Biochemist: The target is a putative 3-methyladenine DNA glycosylase from Chlorobium phaeovibrioides, and its binding site poses a mixed problem. Tyrosines and aliphatic side chains make a greasy centre, while arginines and polar loops surround it. A binder has to bury oily surface without stranding charge. These are the starting sequences, each numbered straight along its chain.

Target: MERLEKQFFIIPTLQLATALLGKTFVRILPGNRVLKGRIVETEAYLGEGDEASHAWRGKTDRNAPMFEAPGTLYVYFVYGCHHLVNIVSEPRETAGAVLLRAMEPLEGQGFMERQRGTASASDLMSGPAKIAQALDINRSHSGSDLFSGEFFLENAPRIPENQIGTSSRIGISRGRELQWRKFVIGSPHLSQGQPS

Starting nanobody: QVQLVESGGGSAQPGGSLRLSCAVSGSLDGHLAYGWFRQAPGKQRELVARIEELLGMINYADSVKGRFTISRDNGWNTVYLQSNSLKPEDSAVYYCNVIEFQIVRGEEYDYWGQGTQVTVSS

Predicted starting complex, target first:
């Protein structure tokens, strides 16, 4: 399987959110254990033109990874107990990211089951916090690139447009009219949240 | 100025019901999580229920599962806690909580109401 290179990530955020569907996210653990998941659900976020970012005031120390080169991981800790994994999408100094909301487990399910405390395949990575837990991703991985070998994407055929669903993003208070959630229609691995 | 105002507290007999409401006003952005906490005299504040819609999760304390239901209106202006089969140990001050998380800003903020008393006779 071909690794995706930097040029794949140098596209507008909303296009990247769609293009990521069907691609394989790979994590190489210590001891060369391989974890793989097929991306089935994404959400796009921007600093400008995004009502969900209404109070945005530019780069800060806390959001600095968001301003890295496209193809950089941005990992966030929320609600005191969960990590969220994003891929930076816009050129340096411009805020844009794609949240990974759900994946289909492909390889390393035994490890994912132990991390999640469940043997149900459809419950392993069917949510953004579940992805981070299943793949053992936390804030220490924020700023990692998708080219150096610890994390990368493998190429796969583009998901046909008639199999891509769109909706409003899940759980936002503003920008609810924006159709910036993308998903593979009918996947049993989709997250269980409701579109805003 | 974000404000949270609880209502619906009061007295109940064991086995009774109360519906708590939390009116949320002010400008909130990003992803919201809504919750109810409670604090009995001499105890630490504890989570009762929370909606974490970004994550697709609703969480309940073990002590209230099957008896309490958290919900909210479609406009995100009101959060409810339907408290059924009340017990004396449910007596506490109940607090509404909102967490605002903004992915692009990288920031999380907590907002709290002033609380409403629930008293279940023993």
């Amino acid at each position: 399987m071909e690794r995706l290179e930097k040029q794949f990530f140098i596209i507008p955020t909303l296009q990247l959110a769609t293009a990521l569907l069907g691609k394989t996210f790979v994590r190489i653990l210590p001891g060369n254990r391989v974890l793989k998941g097929r991306i089935v659900e994404t959400e796009a976020y921007l600093g400008e033109g995004d009502e969900a970012s209404h109070a945005w005031r530019g780069k800060t120390d806390r959001n600095a990874p968001m301003f890295e080169a496209p193809g950089t991981l941005y990992v966030y800790f929320v609600y005191g107990c969960h990590h969220l994994v994003n891929i930076v999408s816009e050129p340096r100094e411009t805020a844009g990211a794609v949240l990974l909301r759900a994946m289909e487990p492909l390889e390393g399910q035994g490890f994912m089951e132990r991390q999640r405390g469940t043997a149900s395949a459809s419950d392993l990575m069917s949510g953004p916090a579940k992805i981070a837990q299943a793949l053992d991703i936390n804030r220490s991985h924020s700023g990692s690139d998708l080219f150096s070998g610890e994390f990368f994407l493998e190429n796969a055929p583009r998901i046909p447009e008639n199999q891509i669903g769109t909706s409003s993003r899940i759980g936002i208070s503003r920008g609810r009219e924006l159709q910036w959630r993308k998903f593979v229609i009918g996947s049993p691995h989709l997250s269980q949240g409701q579109p805003s | 100025q974000v404000q949270l105002v609880e209502s619906g507290g009061g007295s109940a007999q064991p086995g009774g019901s109360l519906r708590l409401s939390c009116a949320v006003s002010g400008s909130l952005d990003g992803h919201l999580a809504y919750g109810w906490f409670r604090q009995a005299p001499g105890k630490q504040r504890e989570l009762v229920a929370r909606i974490e819609e970004l994550l697709g999760m609703i969480n309940y304390a073990d002590s209230v599962k099957g008896r309490f239901t958290i919900s909210r209106d479609n406009g995100w202006n009101t959060v409810y806690l339907q408290s059924n089969s009340l017990k004396p140990e449910d007596s506490a001050v109940y607090y509404c909580n909102v967490i605002e998380f903004q992915i692009v800003r990288g920031e999380e903020y907590d907002y709290w109401g002033q609380g409403t008393q629930v008293t279940v006779s023993s």

Structural biologist: In the starting model, the binder's CDR3 covers much of the greasy centre: its I103 and V104 both pack on the target's Y45. Its CDR1 works the polar edge, where D29 forms a salt bridge with the target's R174. Keep in mind that the structures are models and each verdict comes from computed interface scores, not from measured affinity, so whether any of these designs really binds is unknown.

Biochemist: Start in CDR2 with E53W. The binder's E53 only grazes the target's I170 and G171. If we introduced this mutation, should we expect the binder to improve?

Structural biologist: No, expect no meaningful change, so the baseline stays. The modelled W53 packs on the target's G171 and its side chain hydrogen-bonds to the backbone of Q194. Perhaps these contacts at the rim add too little to matter.

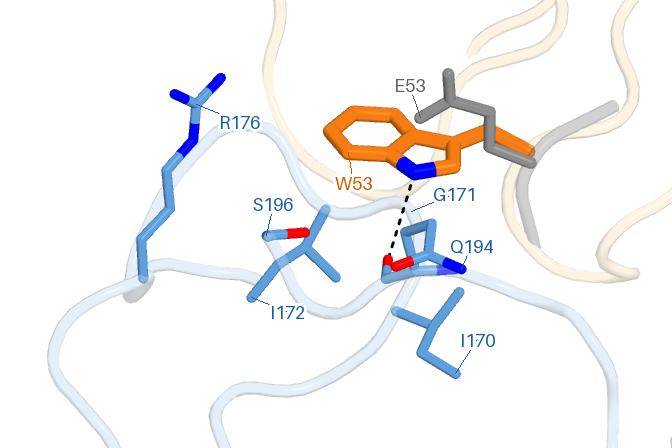
Close-up of E53W, with the old side chain in gray, the new one in orange and target residues, including I170, G171 and Q194, in blue. These views use one predicted model apiece and draw its polar contacts as dashes; only those that persist from model to model count as bonds in the text.

Biochemist: Now CDR1, with D29I/H31F. D29 packs on the target's H54 and pairs with R174, while H31 hydrogen-bonds to Y45 and packs on Y45, G171 and I172. Does this pair strengthen the binding of the binder to the target?

Structural biologist: No, predicted binding gets much weaker, and the baseline is kept. Neither new side chain is placed with confidence, so there are no new contacts to interpret. Both mutations remove polar groups that had partners, which may contribute, but the trial can't divide the blame.

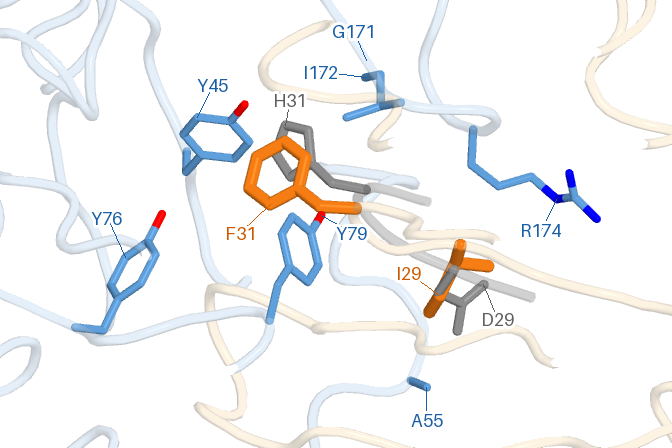
Close-up of D29I and H31F, with the target's Y45, G171, I172 and R174 among the residues drawn.

Biochemist: Take D29N/E108M next. D29 is as before. E108, in CDR3, packs on the target's V78 and Y79 and hydrogen-bonds to the backbone of Y79. Is the pair expected to be affinity-enhancing or affinity-reducing?

Structural biologist: It is expected to be neither, and the baseline doesn't move. N29 still packs on the target's H54 and hydrogen-bonds to R174, though without the charge pairing. M108 keeps the packing on V78 and Y79 but loses the hydrogen bond. Probably enough of each contact survives for the pair to break even.

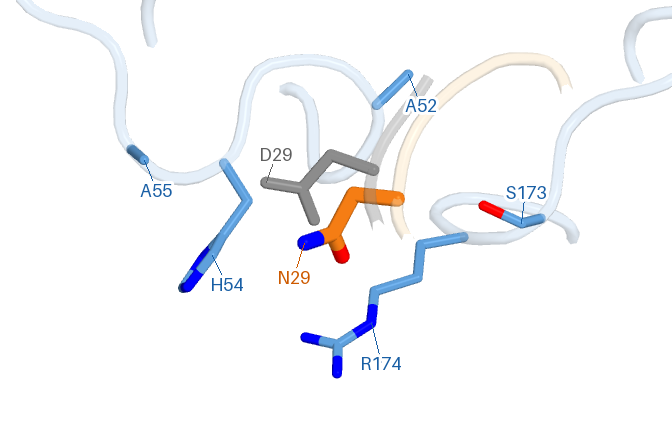
Close-up of D29N, showing the target's H54, S173 and R174 among its neighbours.

Biochemist: What about L32Q/G106E? L32, in CDR1, packs on the target's S173 and shares a backbone-to-backbone hydrogen bond with G171. G106, in CDR3, hydrogen-bonds through its backbone to R62. If we introduced both, should we expect the binder to improve?

Structural biologist: No, expect a steep decline, with the baseline unchanged. The model gives no trustworthy position for Q32 or E106. One might have hoped that E106 would pair with the target's R62, but nothing here supports that, and the contacts don't explain the size of the loss.

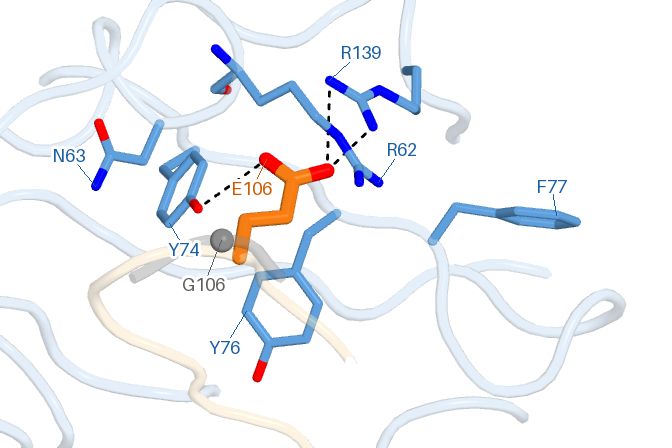
Close-up of G106E, with the target's R62, N63, Y74 and Y76 among the residues drawn.

Biochemist: S27T/L54W comes next. S27, in CDR1, hydrogen-bonds to the target's R174. L54, in CDR2, packs on L84 and makes a backbone hydrogen bond to R101. Does the pair strengthen binding?

Structural biologist: No, binding is predicted to stay about the same, so the baseline holds. T27 hardly reaches the target's R174. W54 keeps the contacts of L54, adds packing on L99 and hydrogen-bonds to E43 and Y45. Elsewhere, L32 loses its backbone hydrogen bond to G171. The gains and losses may cancel.

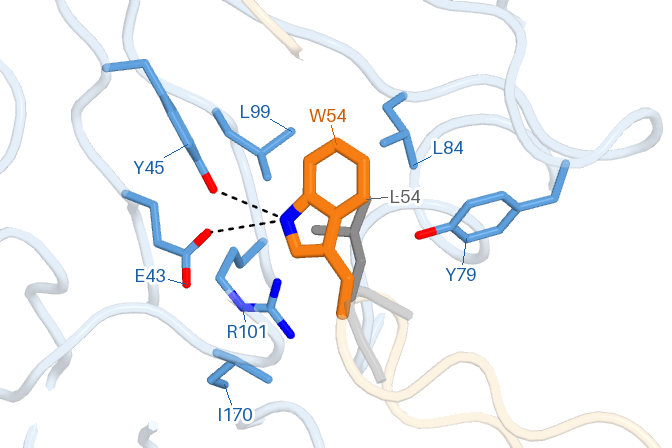
Close-up of L54W, with the target's E43, Y45, L84, L99 and R101 among the residues drawn.

Biochemist: Then F101A/Q102F, side by side in CDR3. F101 packs on the target's Y76 and V78, while Q102 has only a faint contact with A55. Is this expected to be affinity-enhancing or affinity-reducing?

Structural biologist: It is expected to be enhancing, and the double mutant becomes the baseline. A101 packs on the target's Y76 and Y79, and F102 makes a backbone hydrogen bond to Y76. Nearby, I103 now also packs on L84. Moving the aromatic ring one position along may let the loop settle better, but the two changes can't be credited separately.

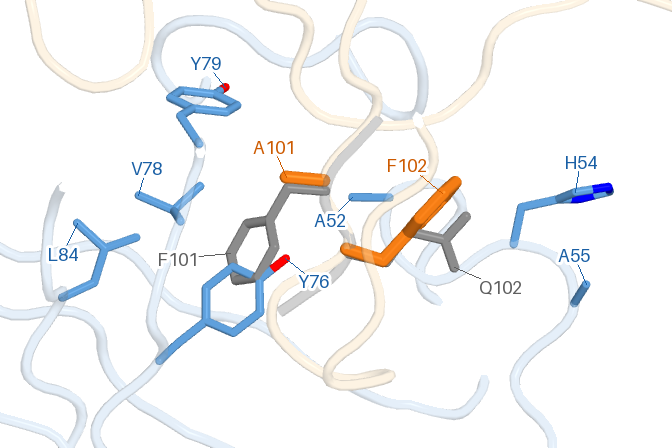
Close-up of F101A and Q102F, with the target's A55, Y76, V78 and Y79 among the residues drawn.

Biochemist: On that baseline, consider D29F/L32G. D29 packs on the target's H54 and R174, forms the salt bridge with R174 and has a backbone hydrogen bond to S173. L32 packs on S173. If we introduced these, should we expect the binder to improve?

Structural biologist: Yes, improvement is expected, and this pair is carried forward too. F29 gives up the salt bridge but still packs on the target's H54 and R174. G32 has little contact left. An aromatic ring can stack well against histidine and arginine, which may repay the lost charge pair, although the trial doesn't separate F29 from G32.

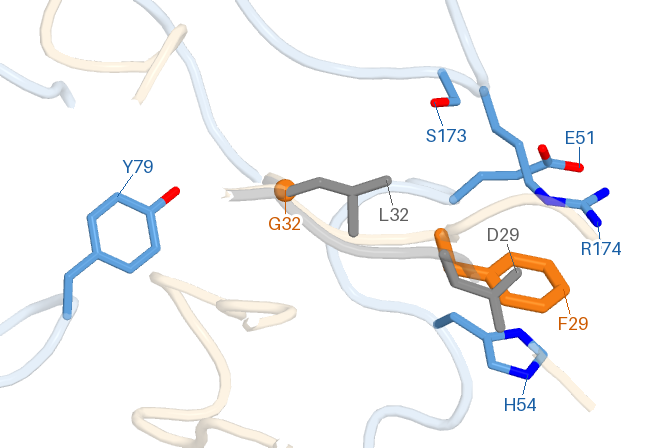
Close-up of D29F and L32G, with the target's H54, Y79, S173 and R174 among the residues drawn.

Biochemist: Back to CDR3 with I103F/G106D. I103 packs on the target's Y45, Y76 and L84 and makes a backbone hydrogen bond to Y74. G106 has its backbone hydrogen bond to R62. Does this pair strengthen binding?

Structural biologist: No, binding is predicted to get far weaker, and the baseline remains. F103 packs on the target's Y45, Y76 and N86 but loses L84 and the hydrogen bond to Y74. D106 does gain a salt bridge with R62. That isn't enough to rescue the pair, perhaps because the bulkier F103 fits less well; H31 also loses its hydrogen bond to Y45.

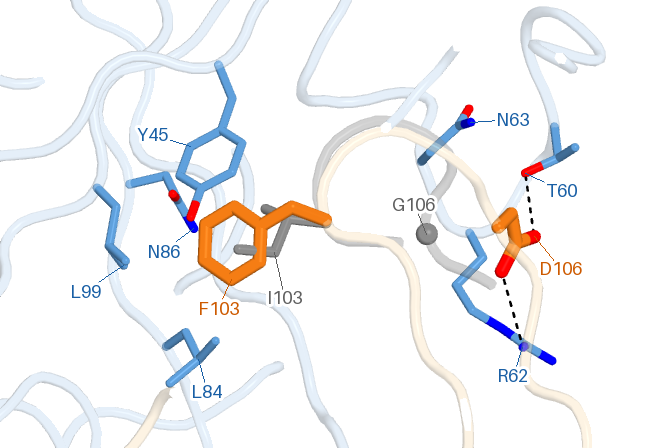
Close-up of I103F and G106D, with the target's Y45, R62, L84 and N86 among the residues drawn.

Biochemist: Next is H31L/M57H. H31 hydrogen-bonds to the target's Y45 and to the backbones of I170 and G171, and packs on Y45 and I172. M57, in CDR2, packs on H82. Is this expected to be affinity-enhancing or affinity-reducing?

Structural biologist: It is expected to be reducing, so the baseline is retained. L31 still packs on the target's Y45, G171 and I172, but leucine's side chain cannot hydrogen-bond. H57 has no steady contact with the target. Either loss could account for the decline.

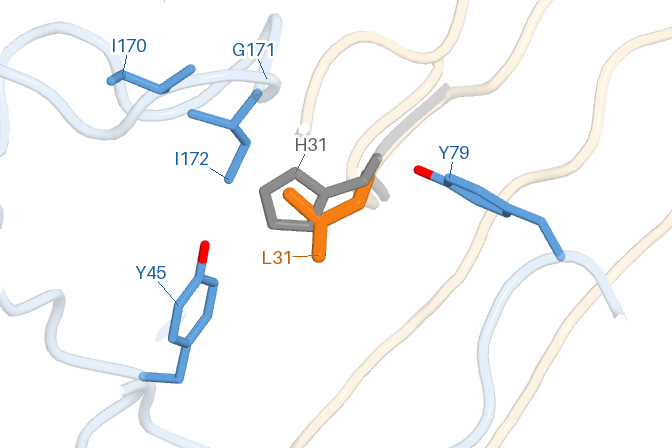
Close-up of H31L, with the target's Y45, I170, G171 and I172 among the residues drawn.

Biochemist: F102K is a single change. In the current baseline, F102 packs on the target's A52 and S53. If we introduced it, should we expect the binder to improve?

Structural biologist: No, expect a severe decline, and the baseline keeps F102. K102 makes a backbone hydrogen bond to the target's Y76 but loses the packing on A52 and S53. Nearby, R105 no longer hydrogen-bonds to the backbone of H54. A likely reason is that a charged, flexible lysine can't replace the ring's greasy surface.

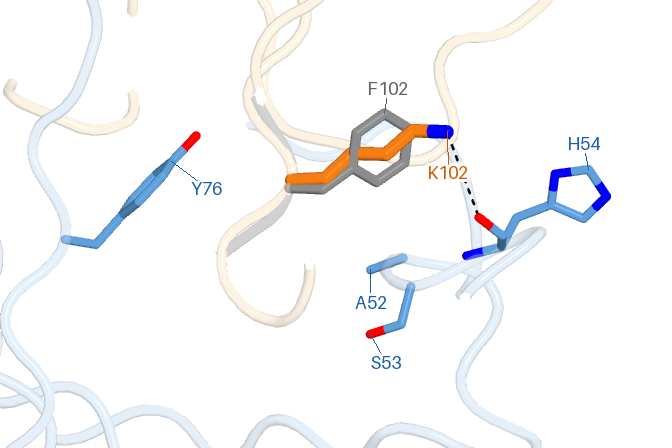
Close-up of F102K, with the target's A52, S53, H54 and Y76 drawn.

Biochemist: Now G32Y, also alone. G32 only brushes the target's Y79 and G171. Does it strengthen binding?

Structural biologist: No, predicted binding stays about the same, and the baseline keeps glycine. Y32 packs on the target's G171, I172 and S173 and regains the backbone-to-backbone hydrogen bond with G171. In exchange, L55 and E108 lose packing on V78, and A101 loses Y79. The new contacts may simply be offset by those losses.

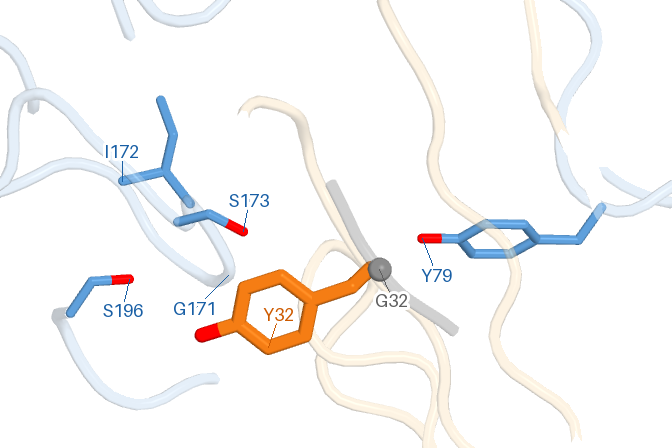
Close-up of G32Y, with the target's Y79, G171, I172 and S173 among the residues drawn.

Biochemist: Try L28K/A101L. L28, in CDR1, lies lightly against the target's S173 and R174. A101 packs on Y76 and Y79. Is the pair expected to be affinity-enhancing or affinity-reducing?

Structural biologist: It is expected to be strongly reducing, leaving the baseline in place. K28 has only slight contact with the target's R174, and L101 packs on V78 and Y79. F29 loses its packing on H54 and R174. Lysine brings positive charge towards an arginine, and leucine adds bulk where alanine fits; either could hurt.

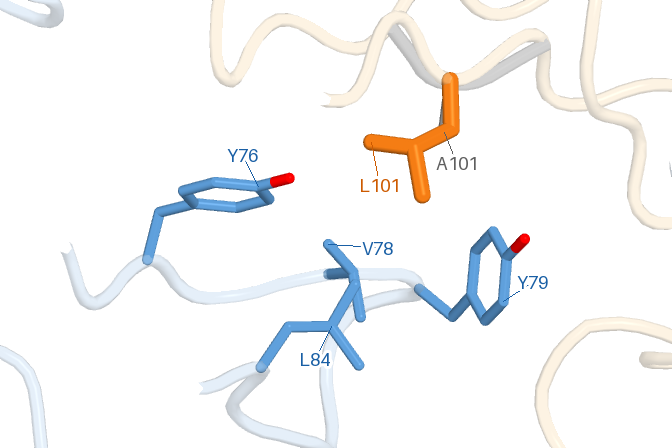
Close-up of A101L, with the target's Y76, V78, Y79 and L84 drawn.

Biochemist: In CDR2, E52M stands alone. E52 packs on the target's Y79. If we introduced it, should we expect the binder to improve?

Structural biologist: Yes, improvement is expected, and M52 joins the baseline. It packs on the target's Y79 and C81, and L54 now reaches Y79 as well. R50 loses a hydrogen bond to the backbone of Y79. Probably a neutral, greasy side chain suits this surface better than a charged one.

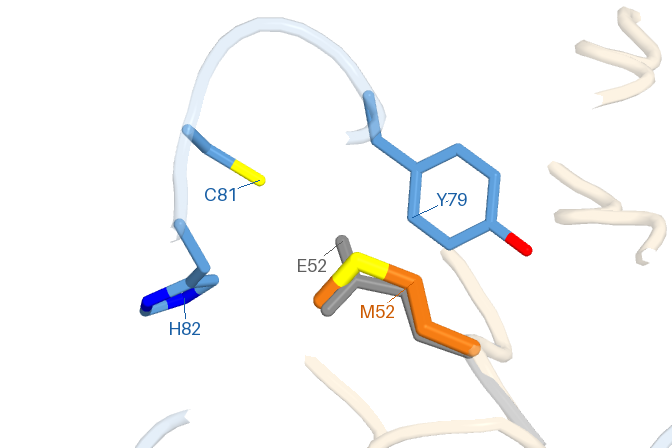
Close-up of E52M, with the target's Y79, C81 and H82 drawn.

Biochemist: Next, V104A/G106V in CDR3. V104 packs on the target's Y45, L46, W56 and M66 and makes a backbone hydrogen bond to N63. G106 keeps its backbone hydrogen bond to R62. Does the pair strengthen binding?

Structural biologist: No, binding is predicted to become much weaker, so the baseline stands. A104 keeps the hydrogen bond to the target's N63 but packs only on M66. V106 packs on R62 and Y76 without the backbone hydrogen bond. Shrinking V104 probably costs greasy contact, though V106 may share the blame.

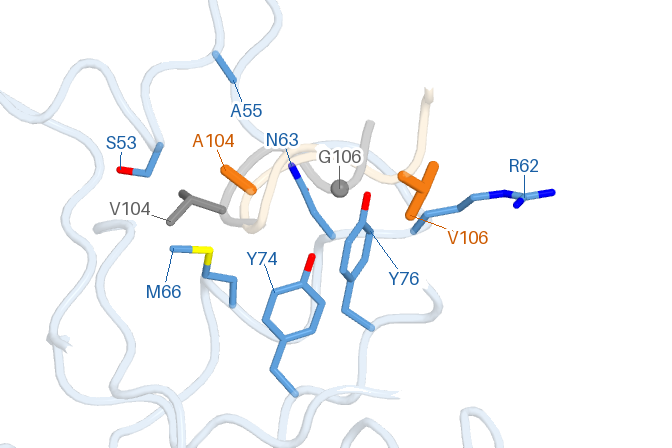
Close-up of V104A and G106V, with the target's R62, N63, M66 and Y76 among the residues drawn.

Biochemist: What of G106D/E107R? G106 is as before, and its neighbour E107 forms a salt bridge with the target's R57 and a backbone hydrogen bond to Y76. Is this expected to be affinity-enhancing or affinity-reducing?

Structural biologist: It is expected to be reducing, and the baseline is untouched. D106 packs on the target's Y74 and Y76 but no longer contacts R62. R107 keeps the backbone hydrogen bond and loses the salt bridge. Replacing a negative charge with a positive one near R57 is a plausible cost, but D106 came with it.

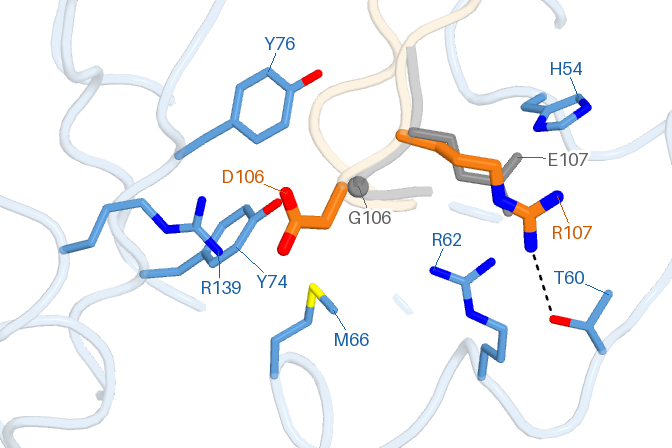
Close-up of G106D and E107R, with the target's R62, Y74 and Y76 among the residues drawn.

Biochemist: Consider L54Q/V104T. L54 packs on the target's Y79 and makes a backbone hydrogen bond to R101. V104 has the same contacts as before. If we introduced both, should we expect the binder to improve?

Structural biologist: No, expect a decline, with the baseline retained. Q54 hydrogen-bonds to the target's Y79 and keeps the backbone contact with R101. T104 gains a hydrogen bond to S53 but loses packing on W56. Both mutations put polar groups where greasy ones had been, which may outweigh the new hydrogen bonds.

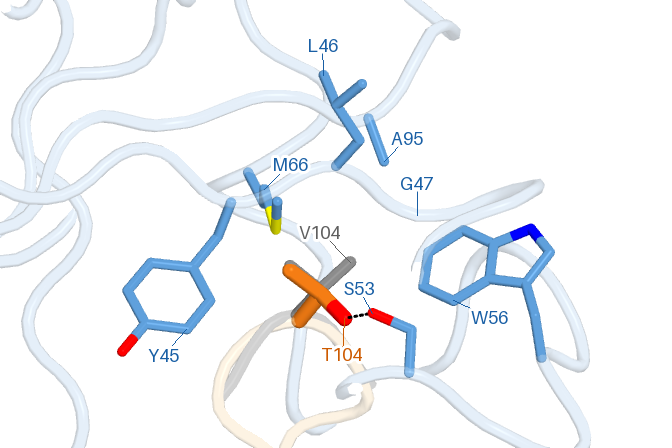
Close-up of V104T, with the target's Y45, L46, S53, W56 and M66 among the residues drawn.

Biochemist: Which design comes out best overall?

Structural biologist: The baseline carrying D29F/L32G/E52M/F101A/Q102F. It is predicted to be far better than the starting design, and its modelled interface is confident.

Best design: QVQLVESGGGSAQPGGSLRLSCAVSGSLFGHGAYGWFRQAPGKQRELVARIMELLGMINYADSVKGRFTISRDNGWNTVYLQSNSLKPEDSAVYYCNVIEAFIVRGEEYDYWGQGTQVTVSS

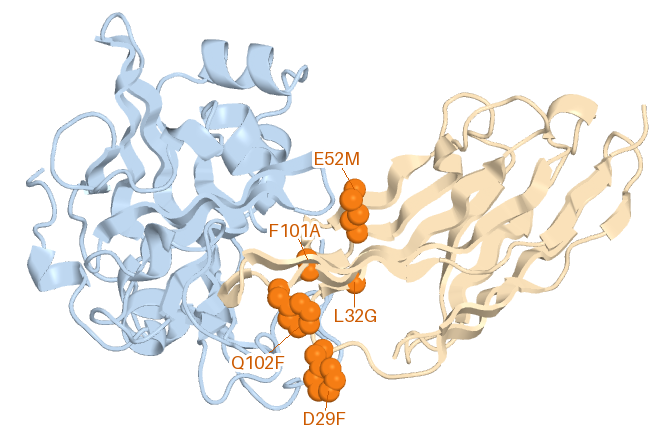
The whole final complex, with the target in pale blue, the binder in pale orange and the side chains that differ from the start as orange spheres.

Biochemist: What, then, does this target want from a binder?

Structural biologist: The predictions favor a greasy centre held by CDR3 and CDR2. At 104, valine fills a pocket lined by the target's Y45, L46, W56 and M66; alanine and threonine both came in pairs that declined. I103 beside it also looks worth keeping, though phenylalanine was tried there only alongside G106D. At 102, an aromatic ring is favored, and lysine is the clearest thing to avoid because it was tested alone. At 52, methionine beats glutamate, also in isolation.

Biochemist: And the tighter or more polar positions?

Structural biologist: Keep G106. Aspartate, glutamate and valine all came in losing pairs, even when aspartate gained a salt bridge with the target's R62, but no trial isolates the position. Small A101 works beside F102, while leucine there is suspect. H31 can both pack and hydrogen-bond, and both of its replacements came in declining pairs. E107 offers a negative charge to the target's R57, so arginine there is doubtful.

Biochemist: Where is there freedom?

Structural biologist: Position 32 accepts glycine or tyrosine about equally, and tryptophan at 53 changes little. At 29, phenylalanine belongs to an improving pair, so the salt bridge to the target's R174 seems dispensable; isoleucine appeared only in a pair that failed badly. The broad lesson is that the predictions favor well-fitted greasy contact at the centre, and that a new hydrogen bond or salt bridge doesn't reliably repay its loss.